The target was competence protein ComK from Erysipelotrichales.

Target sequence: MVYYLQRIDERSCLMVQENQQQARLQEPVLVILQRLCMRHGSTFEGRRAAAARNLDIHQKVPILLSEIYRDVLFPTKAMRNPDCIWINYRAVDEVHRLEKGCVVQFHDESKLSLSVDIRCIRRSMRLCERYLSFLNS

Starting minibinder sequence: MTKEEAKKEYKEALKFYIQNLVAIGVSKKDAKKMIKELAKEAKKRAKGKSPEEFFDIMDELFGKILTAVLEKKNQ

This is the structural model for those sequences.
């Protein structure tokens, strides 16, 4: 299970997975997102458009990977922002407020510190749940 | 979104798209041409729409470009 995907530079990104597995991938974040989407049967832009239309949003659109396993990647910022991190909704256990920003705790108790306000993360998680609930109805 | 915020976001979006194309082997010259055409098409489709809708259209068009470039490199 992927926990999050984070930019390293213009040509590479970090993929953090369960069991403390980390990989430096030699492709940009968006290319990796495209490859992940294609492994599940469609393109990144198709999945983004479907979610954006369903949720009636234009920014920070979550990307469904698997309905059955509830794998949904959501961005912490606009996808064009170099500080944007893509987090797997399924992997998130708790989110805690910090004086500046917040911290995401995953089910294995590992943590990711973010500069964005906790309300941004809570909103994104509600969008993921709303989309999954729509698909399950 | 203000007009000033939209101008800044637009410049950052173009930079982002060009960087992604260069990262997968498109020349900077060709990437600039492709993204100039993307922006022209996005402006046409976004006529009368909000800035947020304009950027959504740009992201959609870029996704199609990225898919096409990656498929061509596999040939």
């Amino acid at each position: 299970m992927v926990y999050y995907l984070q930019r390293i530079d213009e040509r590479s990104c970090l993929m953090v997975q369960e069991n403390q597995q980390q990989a430096r991938l030699q492709e940009p974040v968006l290319v990796i997102l495209q490859r992940l989407c294609m492994r599940h049967g469609s393109t990144f832009e198709g999945r983004r458009a479907a979610a954006a239309r369903n949720l009636d949003i234009h920014q920070k659109v979550p990307i469904l990977l698997s309905e059955i396993y509830r794998d949904v990647l959501f961005p912490t910022k606009a996808m064009r922002n170099p500080d944007c991190i893509w987090i797997n909704y399924r992997a998130v256990d708790e989110v805690h407020r910090l004086e500046k920003g917040c911290v995401v705790q995953f089910h294995d108790e590992s943590k990711l510190s973010l500069s964005v306000d906790i309300r941004c993360i809570r909103r994104s998680m509600r969008l993921c749940e709303r989309y999954l609930s729509f698909l399950n109805s | 979104m203000t007009k000033e915020e939209a101008k800044k976001e637009y410049k950052e979006a173009l930079k982002f798209y060009i960087q992604n194309l260069v990262a997968i082997g498109v020349s900077k010259k060709d990437a600039k041409k492709m993204i100039k055409e993307l922006a022209k098409e996005a402006k046409k489709r976004a006529k009368g729409k909000s800035p947020e809708e304009f950027f959504d259209i740009m992201d959609e068009l870029f996704g199609k470009i990225l898919t096409a470039v990656l498929e061509k490199k596999n040939q």

All structures and binding changes described here were computed predictions, not laboratory measurements.

The first mutant carried G63R in binder helix 3, where the glycine had only grazed target E45. Computed binding stayed about level, and the starting design remained the parent. The arginine lay against target F44, E45, R48 and M79 and formed a salt bridge with E45. It also brought a positive charge close to target R48, which lost its salt bridge to binder D56, so gains and costs may have cancelled.

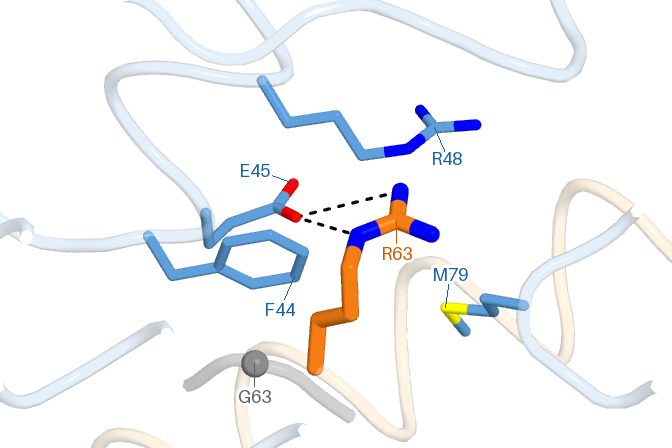
G63R beside target F44, E45, R48 and M79, with the old side chain in gray, the new one in orange and target residues in blue. Only one of the repeated predictions is pictured each time, with dashes for its possible hydrogen bonds; the description keeps to bonds found in a majority of the models.

E9W/F16L/E52R changed helices 1 and 3. Binder E9 had formed a salt bridge with target R80, binder F16 had rested on target L30, M79 and R80, and binder E52 had just reached target Q59. The calculation strongly disfavored this mutant. It could not be placed reliably on the target. Removing an acidic partner of R80 was one plausible cause, but the three effects could not be separated.

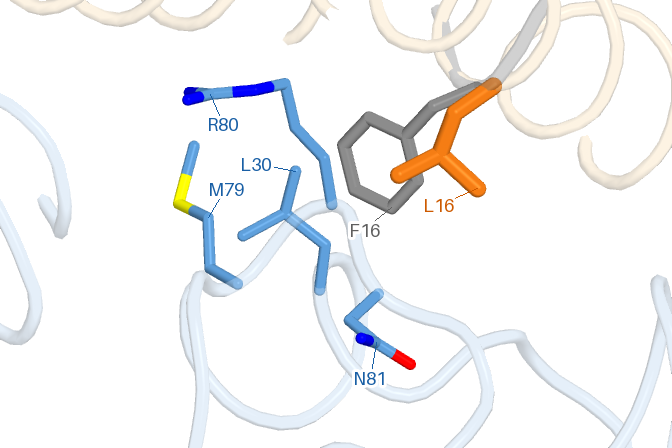
F16L, with the mutant laid onto the parent's pose, near target L30, M79, R80 and N81.

V22D put an acid in helix 1 in place of a valine that had brushed target R11. The modelled interaction was essentially unchanged, and the parent was kept. The aspartate made a salt bridge with R11, but binder A23 lost contact with that arginine and binder D56 lost its bridge to target R48, suggesting an even trade.

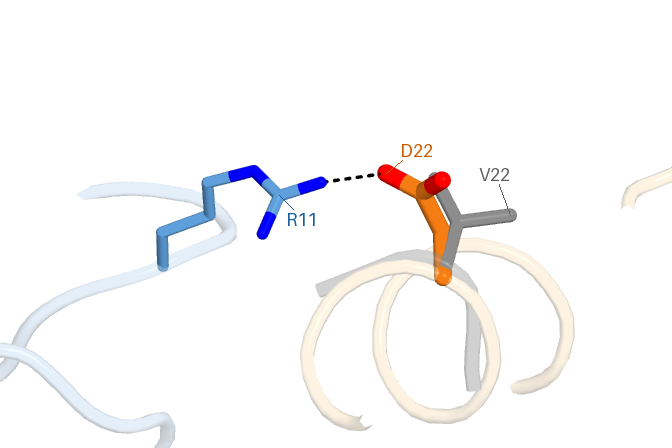
V22D next to target R11.

G63K placed a lysine at the helix 3 glycine on the edge of target E45. Computed binding went down sharply, and no dependable pose emerged. Since arginine, also long and positive, had been tolerated here, neither size nor charge alone explained the result.

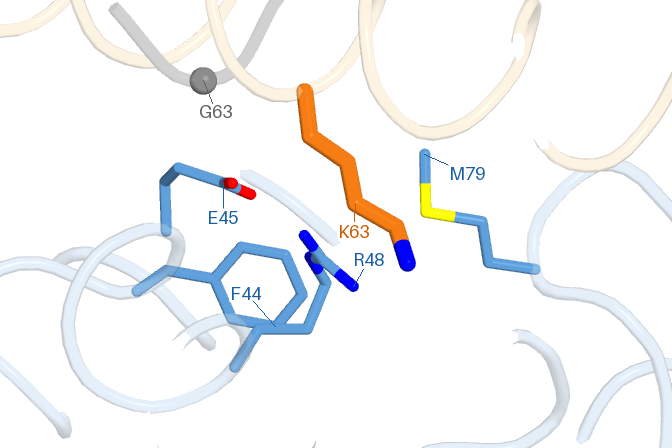
G63K with target F44, E45, R48 and M79.

D56N neutralized a helix 3 aspartate that had formed a salt bridge with target R48 and leaned on target H58. The modelled interaction got stronger, and this mutant became the parent. The asparagine kept the H58 contact without the bridge. Binder E52 gained a hydrogen bond to target Q59, and binder Y17 and D59 settled against target R80. A neutral amide may have let this acidic stretch of helix sit better against the target's loops.

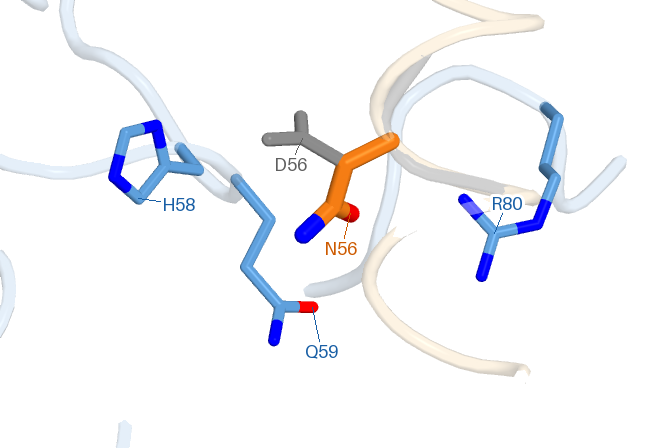
D56N, with the previous binder laid onto the new pose, and target H58, Q59 and R80.

In E60L/L70K, both in helix 3, the glutamate had made only glancing contact with target R48, while the leucine had nestled against V31 and Q34 on a target helix. The mutant was expected to be a much weaker binder, and its placement was uncertain. Putting a charge against the nonpolar V31 was a likely cost, although L70K was not tested alone.

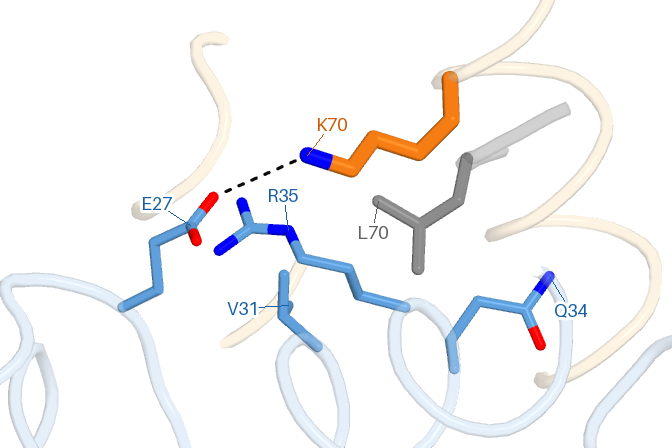
L70K among target E27, V31, Q34 and R35.

N56T/D59Y altered neighboring turns of helix 3. N56 had touched target H58, and D59 had lain against target M79 and R80, forming a salt bridge with the latter. Computed binding fell steeply. The binder shifted, with the threonine hardly reaching target R48 and H58 and the tyrosine resting on target R48 and M79. Target R80 lost both that salt bridge and its contact with binder Y17. A looser hold on R80 probably contributed, though the threonine may have too.

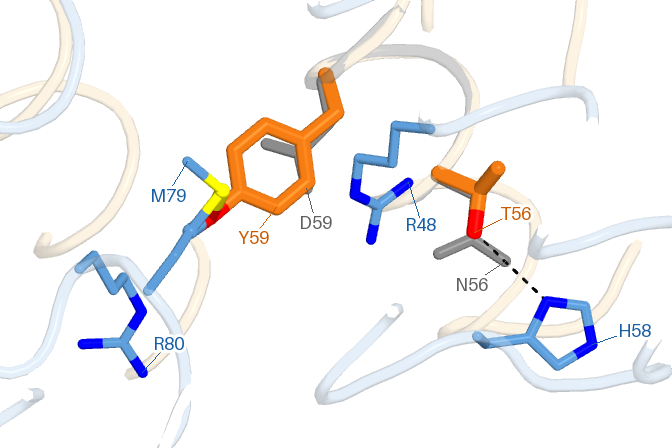
N56T/D59Y, with the parent laid onto the new pose, and target R48, H58, M79 and R80.

F16L/D59I replaced two binder residues that had shared target M79 and R80, with F16 also reaching target L30. The calculation disfavored the pair by a wide margin and gave no trustworthy pose. Isoleucine could not reproduce the aspartate's salt bridge to R80, a possible cause that could not be disentangled from the change at position 16.

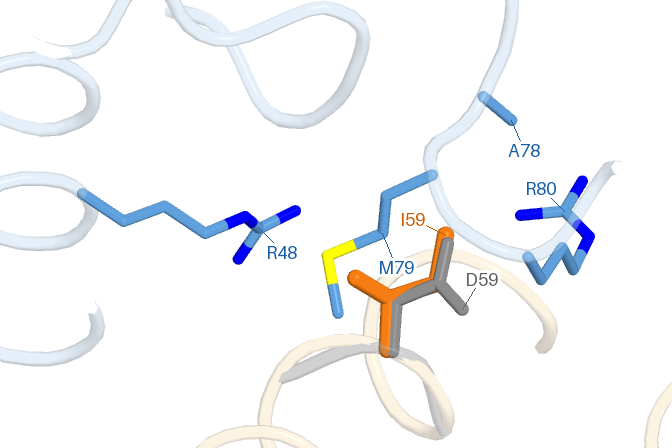
D59I, with the mutant laid onto the parent's pose, near target R48, A78, M79 and R80.

A23M/T67S enlarged a helix 1 alanine that had sat against target R11 and P28, and trimmed a helix 3 threonine that touched target T43 in this parent. The modelled interaction became far weaker. The methionine additionally reached target E10, while the serine only skimmed target Q34 and T43. Binder F16 lost target M79, binder Y17 lost target R80, and binder E60 approached the like-charged target E45. Either the added bulk or the missing methyl group could have disturbed the fit.

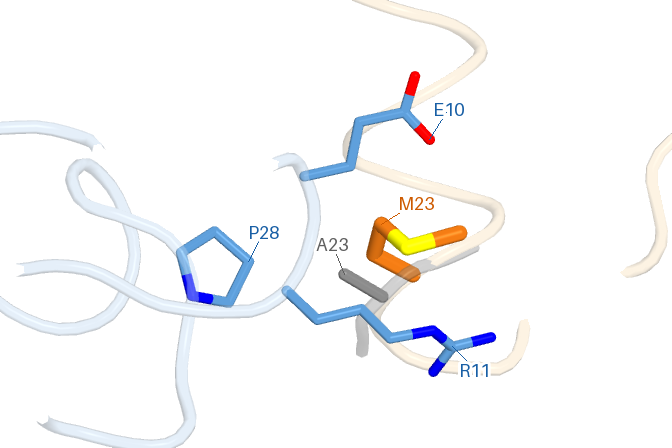
A23M against target E10, R11 and P28.

E9W was then made alone, replacing the helix 1 glutamate that paired with target R80. It was heavily disfavored by the calculation. The tryptophan scarcely met R80, and binder Y17 and D59 also lost their packing against it. New polar contacts from binder N56 and D59 to target R48 did not compensate. The glutamate's charge appeared to secure R80 in a way that tryptophan could not.

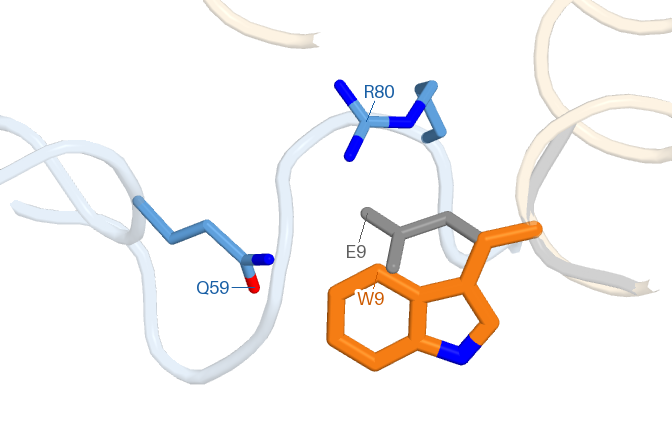
E9W, with the parent laid onto the new pose, and target Q59 and R80.

F16D exchanged the helix 1 ring that covered target L30, M79 and R80 for a small acid. Computed binding hardly moved, so the parent stayed. The aspartate touched only R80, while binder A13 gained contact with that arginine and binder N20 formed a hydrogen bond to its backbone. These gains may have offset the missing ring and lost contacts with target E10, R11 and Q59.

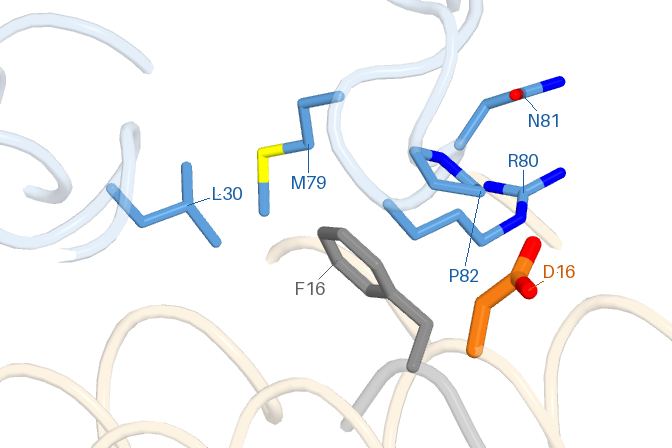
F16D near target L30, M79, R80, N81 and P82.

F16D/N56L combined the same substitution with a leucine in place of the asparagine beside target H58. This mutant was expected to bind far more weakly than the parent. The leucine still touched H58, and the other contacts resembled those of F16D alone, so they offered little explanation. The comparison implicated N56L, at least alongside F16D, perhaps because the site preferred a polar amide.

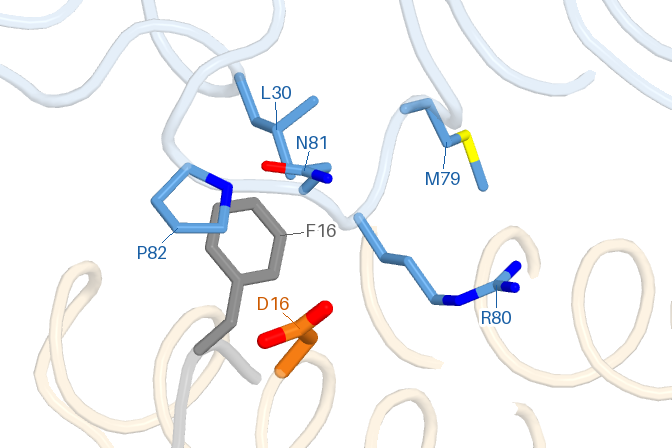
F16D in the double mutant, with target L30, M79, R80, N81 and P82.

A13G/E52Y changed a helix 1 alanine at the fringe of target R80 and the helix 3 glutamate that was hydrogen bonded to target Q59. Computed binding went up, making this the new parent. The glycine remained marginal to R80, and the tyrosine lay against Q59. Target R48 gained a hydrogen bond from binder N56 and a salt bridge from binder D59, while binder E53 met target H58. Helix 3 may have seated better, but neither substitution could be credited alone.

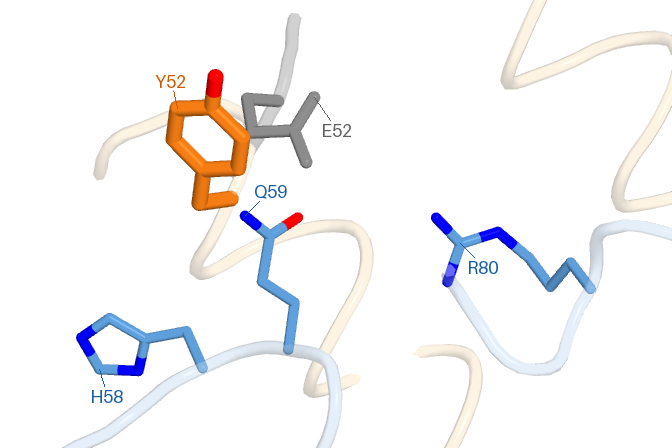
E52Y with target H58, Q59 and R80.

Y52E/G63A/T67V lay entirely in helix 3, where Y52 had rested on target Q59, G63 had grazed target E45, and T67 had made a hydrogen bond to E45. The calculation favored the mutant, and it was carried forward. The restored glutamate regained its hydrogen bond to Q59, the alanine met target F44 and E45, and the valine fitted against target Q34, T43 and E45. Binder F16 and F62 picked up target P82 and M79, respectively. Added nonpolar packing plausibly outweighed the lost polar contacts with target E45 and R48, though no substitution was isolated.

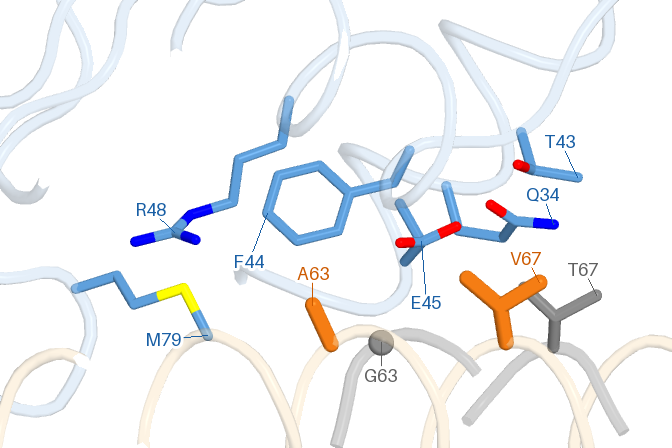
G63A/T67V among target Q34, T43, F44, E45, R48 and M79.

F16L/N56E replaced the phenylalanine, now against target L30, R80 and P82, and the asparagine at target H58. The modelled interaction weakened greatly. The glutamate kept H58 and formed a salt bridge with target R48, but the leucine retained only P82, and binder Q19 and A23 lost their contacts with target E10, R11 and P28. Helix 1 seemed to have loosened, through either substitution or both.

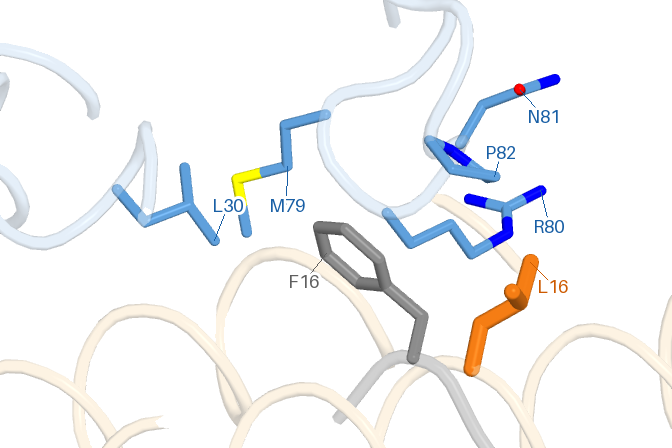
F16L beside target L30, M79, R80, N81 and P82.

In Y17W/A23D/E52N, the tyrosine had touched target R80, the alanine target R11 and P28, and the glutamate target Q59. Computed binding went down. The tryptophan stayed on R80, the aspartate lay against target E10 and P28, and the asparagine found no lasting partner. An acid beside E10 and the lost hydrogen bond to Q59 were both possible costs, as was the separation of binder F16 from target L30.

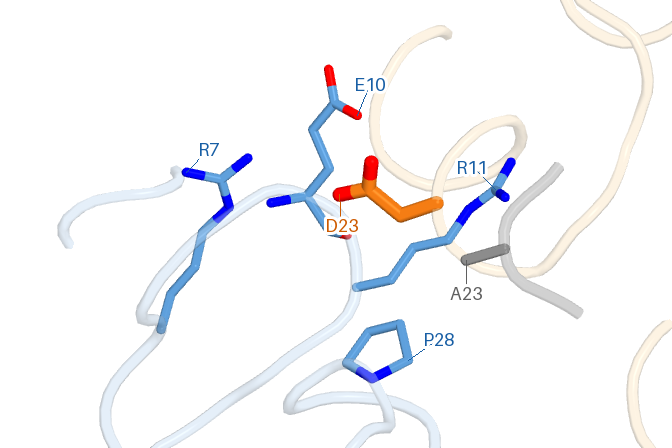
A23D near target R7, E10, R11 and P28.

N20V changed a helix 1 asparagine in faint contact with target P28 and L30. The calculation was indifferent, and the parent was retained. The valine made no consistent target contact, suggesting that this position contributed little in this pose.

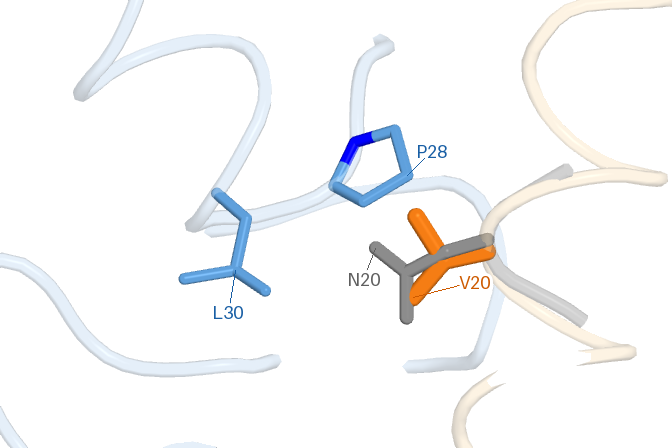
N20V with target P28 and L30.

E60D shortened a helix 3 acid that had only just reached target R48. The mutant was expected to bind about as well as the parent and was not adopted. The aspartate formed a salt bridge with R48, perhaps worth little because water competes for exposed charges.

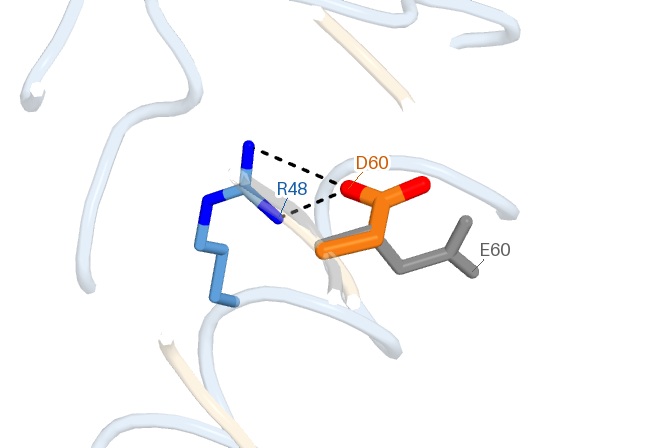
E60D next to target R48.

K44R/F55L/A63V changed a helix 2 lysine without a stable target contact, a helix 3 phenylalanine against target R80, and the alanine against target F44 and E45. Computed binding held steady, leaving the parent in place. The arginine remained unengaged, the leucine kept R80, and the valine also reached target R48 and M79, while binder F62 lost M79. Packing seemed to have been redistributed without net gain.

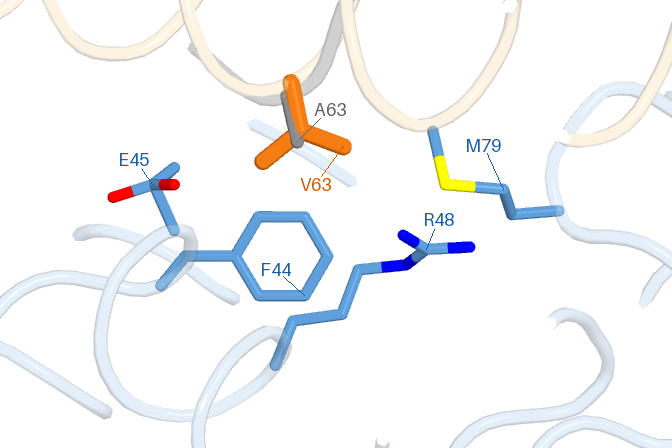
A63V among target F44, E45, R48 and M79.

The best design overall was A13G/D56N/G63A/T67V. Its interface was predicted with confidence, and it was expected to be a much stronger binder than the starting design.

Final sequence: MTKEEAKKEYKEGLKFYIQNLVAIGVSKKDAKKMIKELAKEAKKRAKGKSPEEFFNIMDELFAKILVAVLEKKNQ

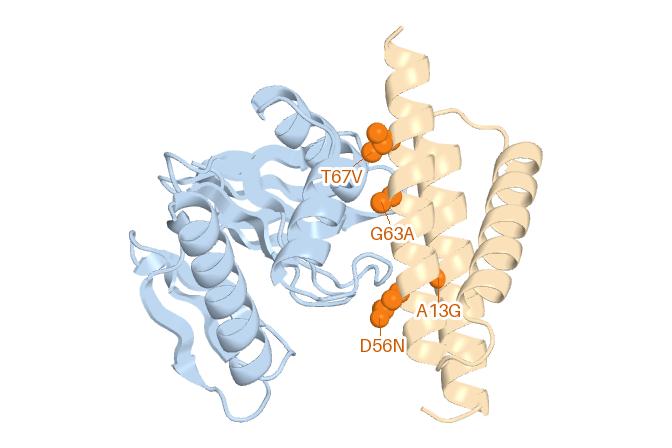
The final complex, with the target in pale blue, the binder in pale orange and side chains differing from the start as orange spheres.

The predictions favored a binder that surrounded target R80, using acids at binder positions 9 and 59 and packing from binder F16, Y17 and F55. The evidence was clearest for E9, while F16 could give way to aspartate. Along helix 3, they favored neutral asparagine at 56 beside target H58 and, introduced together, small nonpolar residues at 63 and 67 against target T43, F44 and E45. Binder F62, L66 and L70 supplied a hydrophobic face for target L30, V31 and Q34, and the small binder A23 fitted against target R11 and P28.

The calculation disfavored tryptophan at binder position 9 and lysine at 63. It also disfavored combinations that replaced binder N56 or D59, enlarged A23, put leucine at 16 or placed lysine at 70, although individual blame there was mostly uncertain. Extra salt bridges to target R11, E45 or R48 did not by themselves raise computed binding.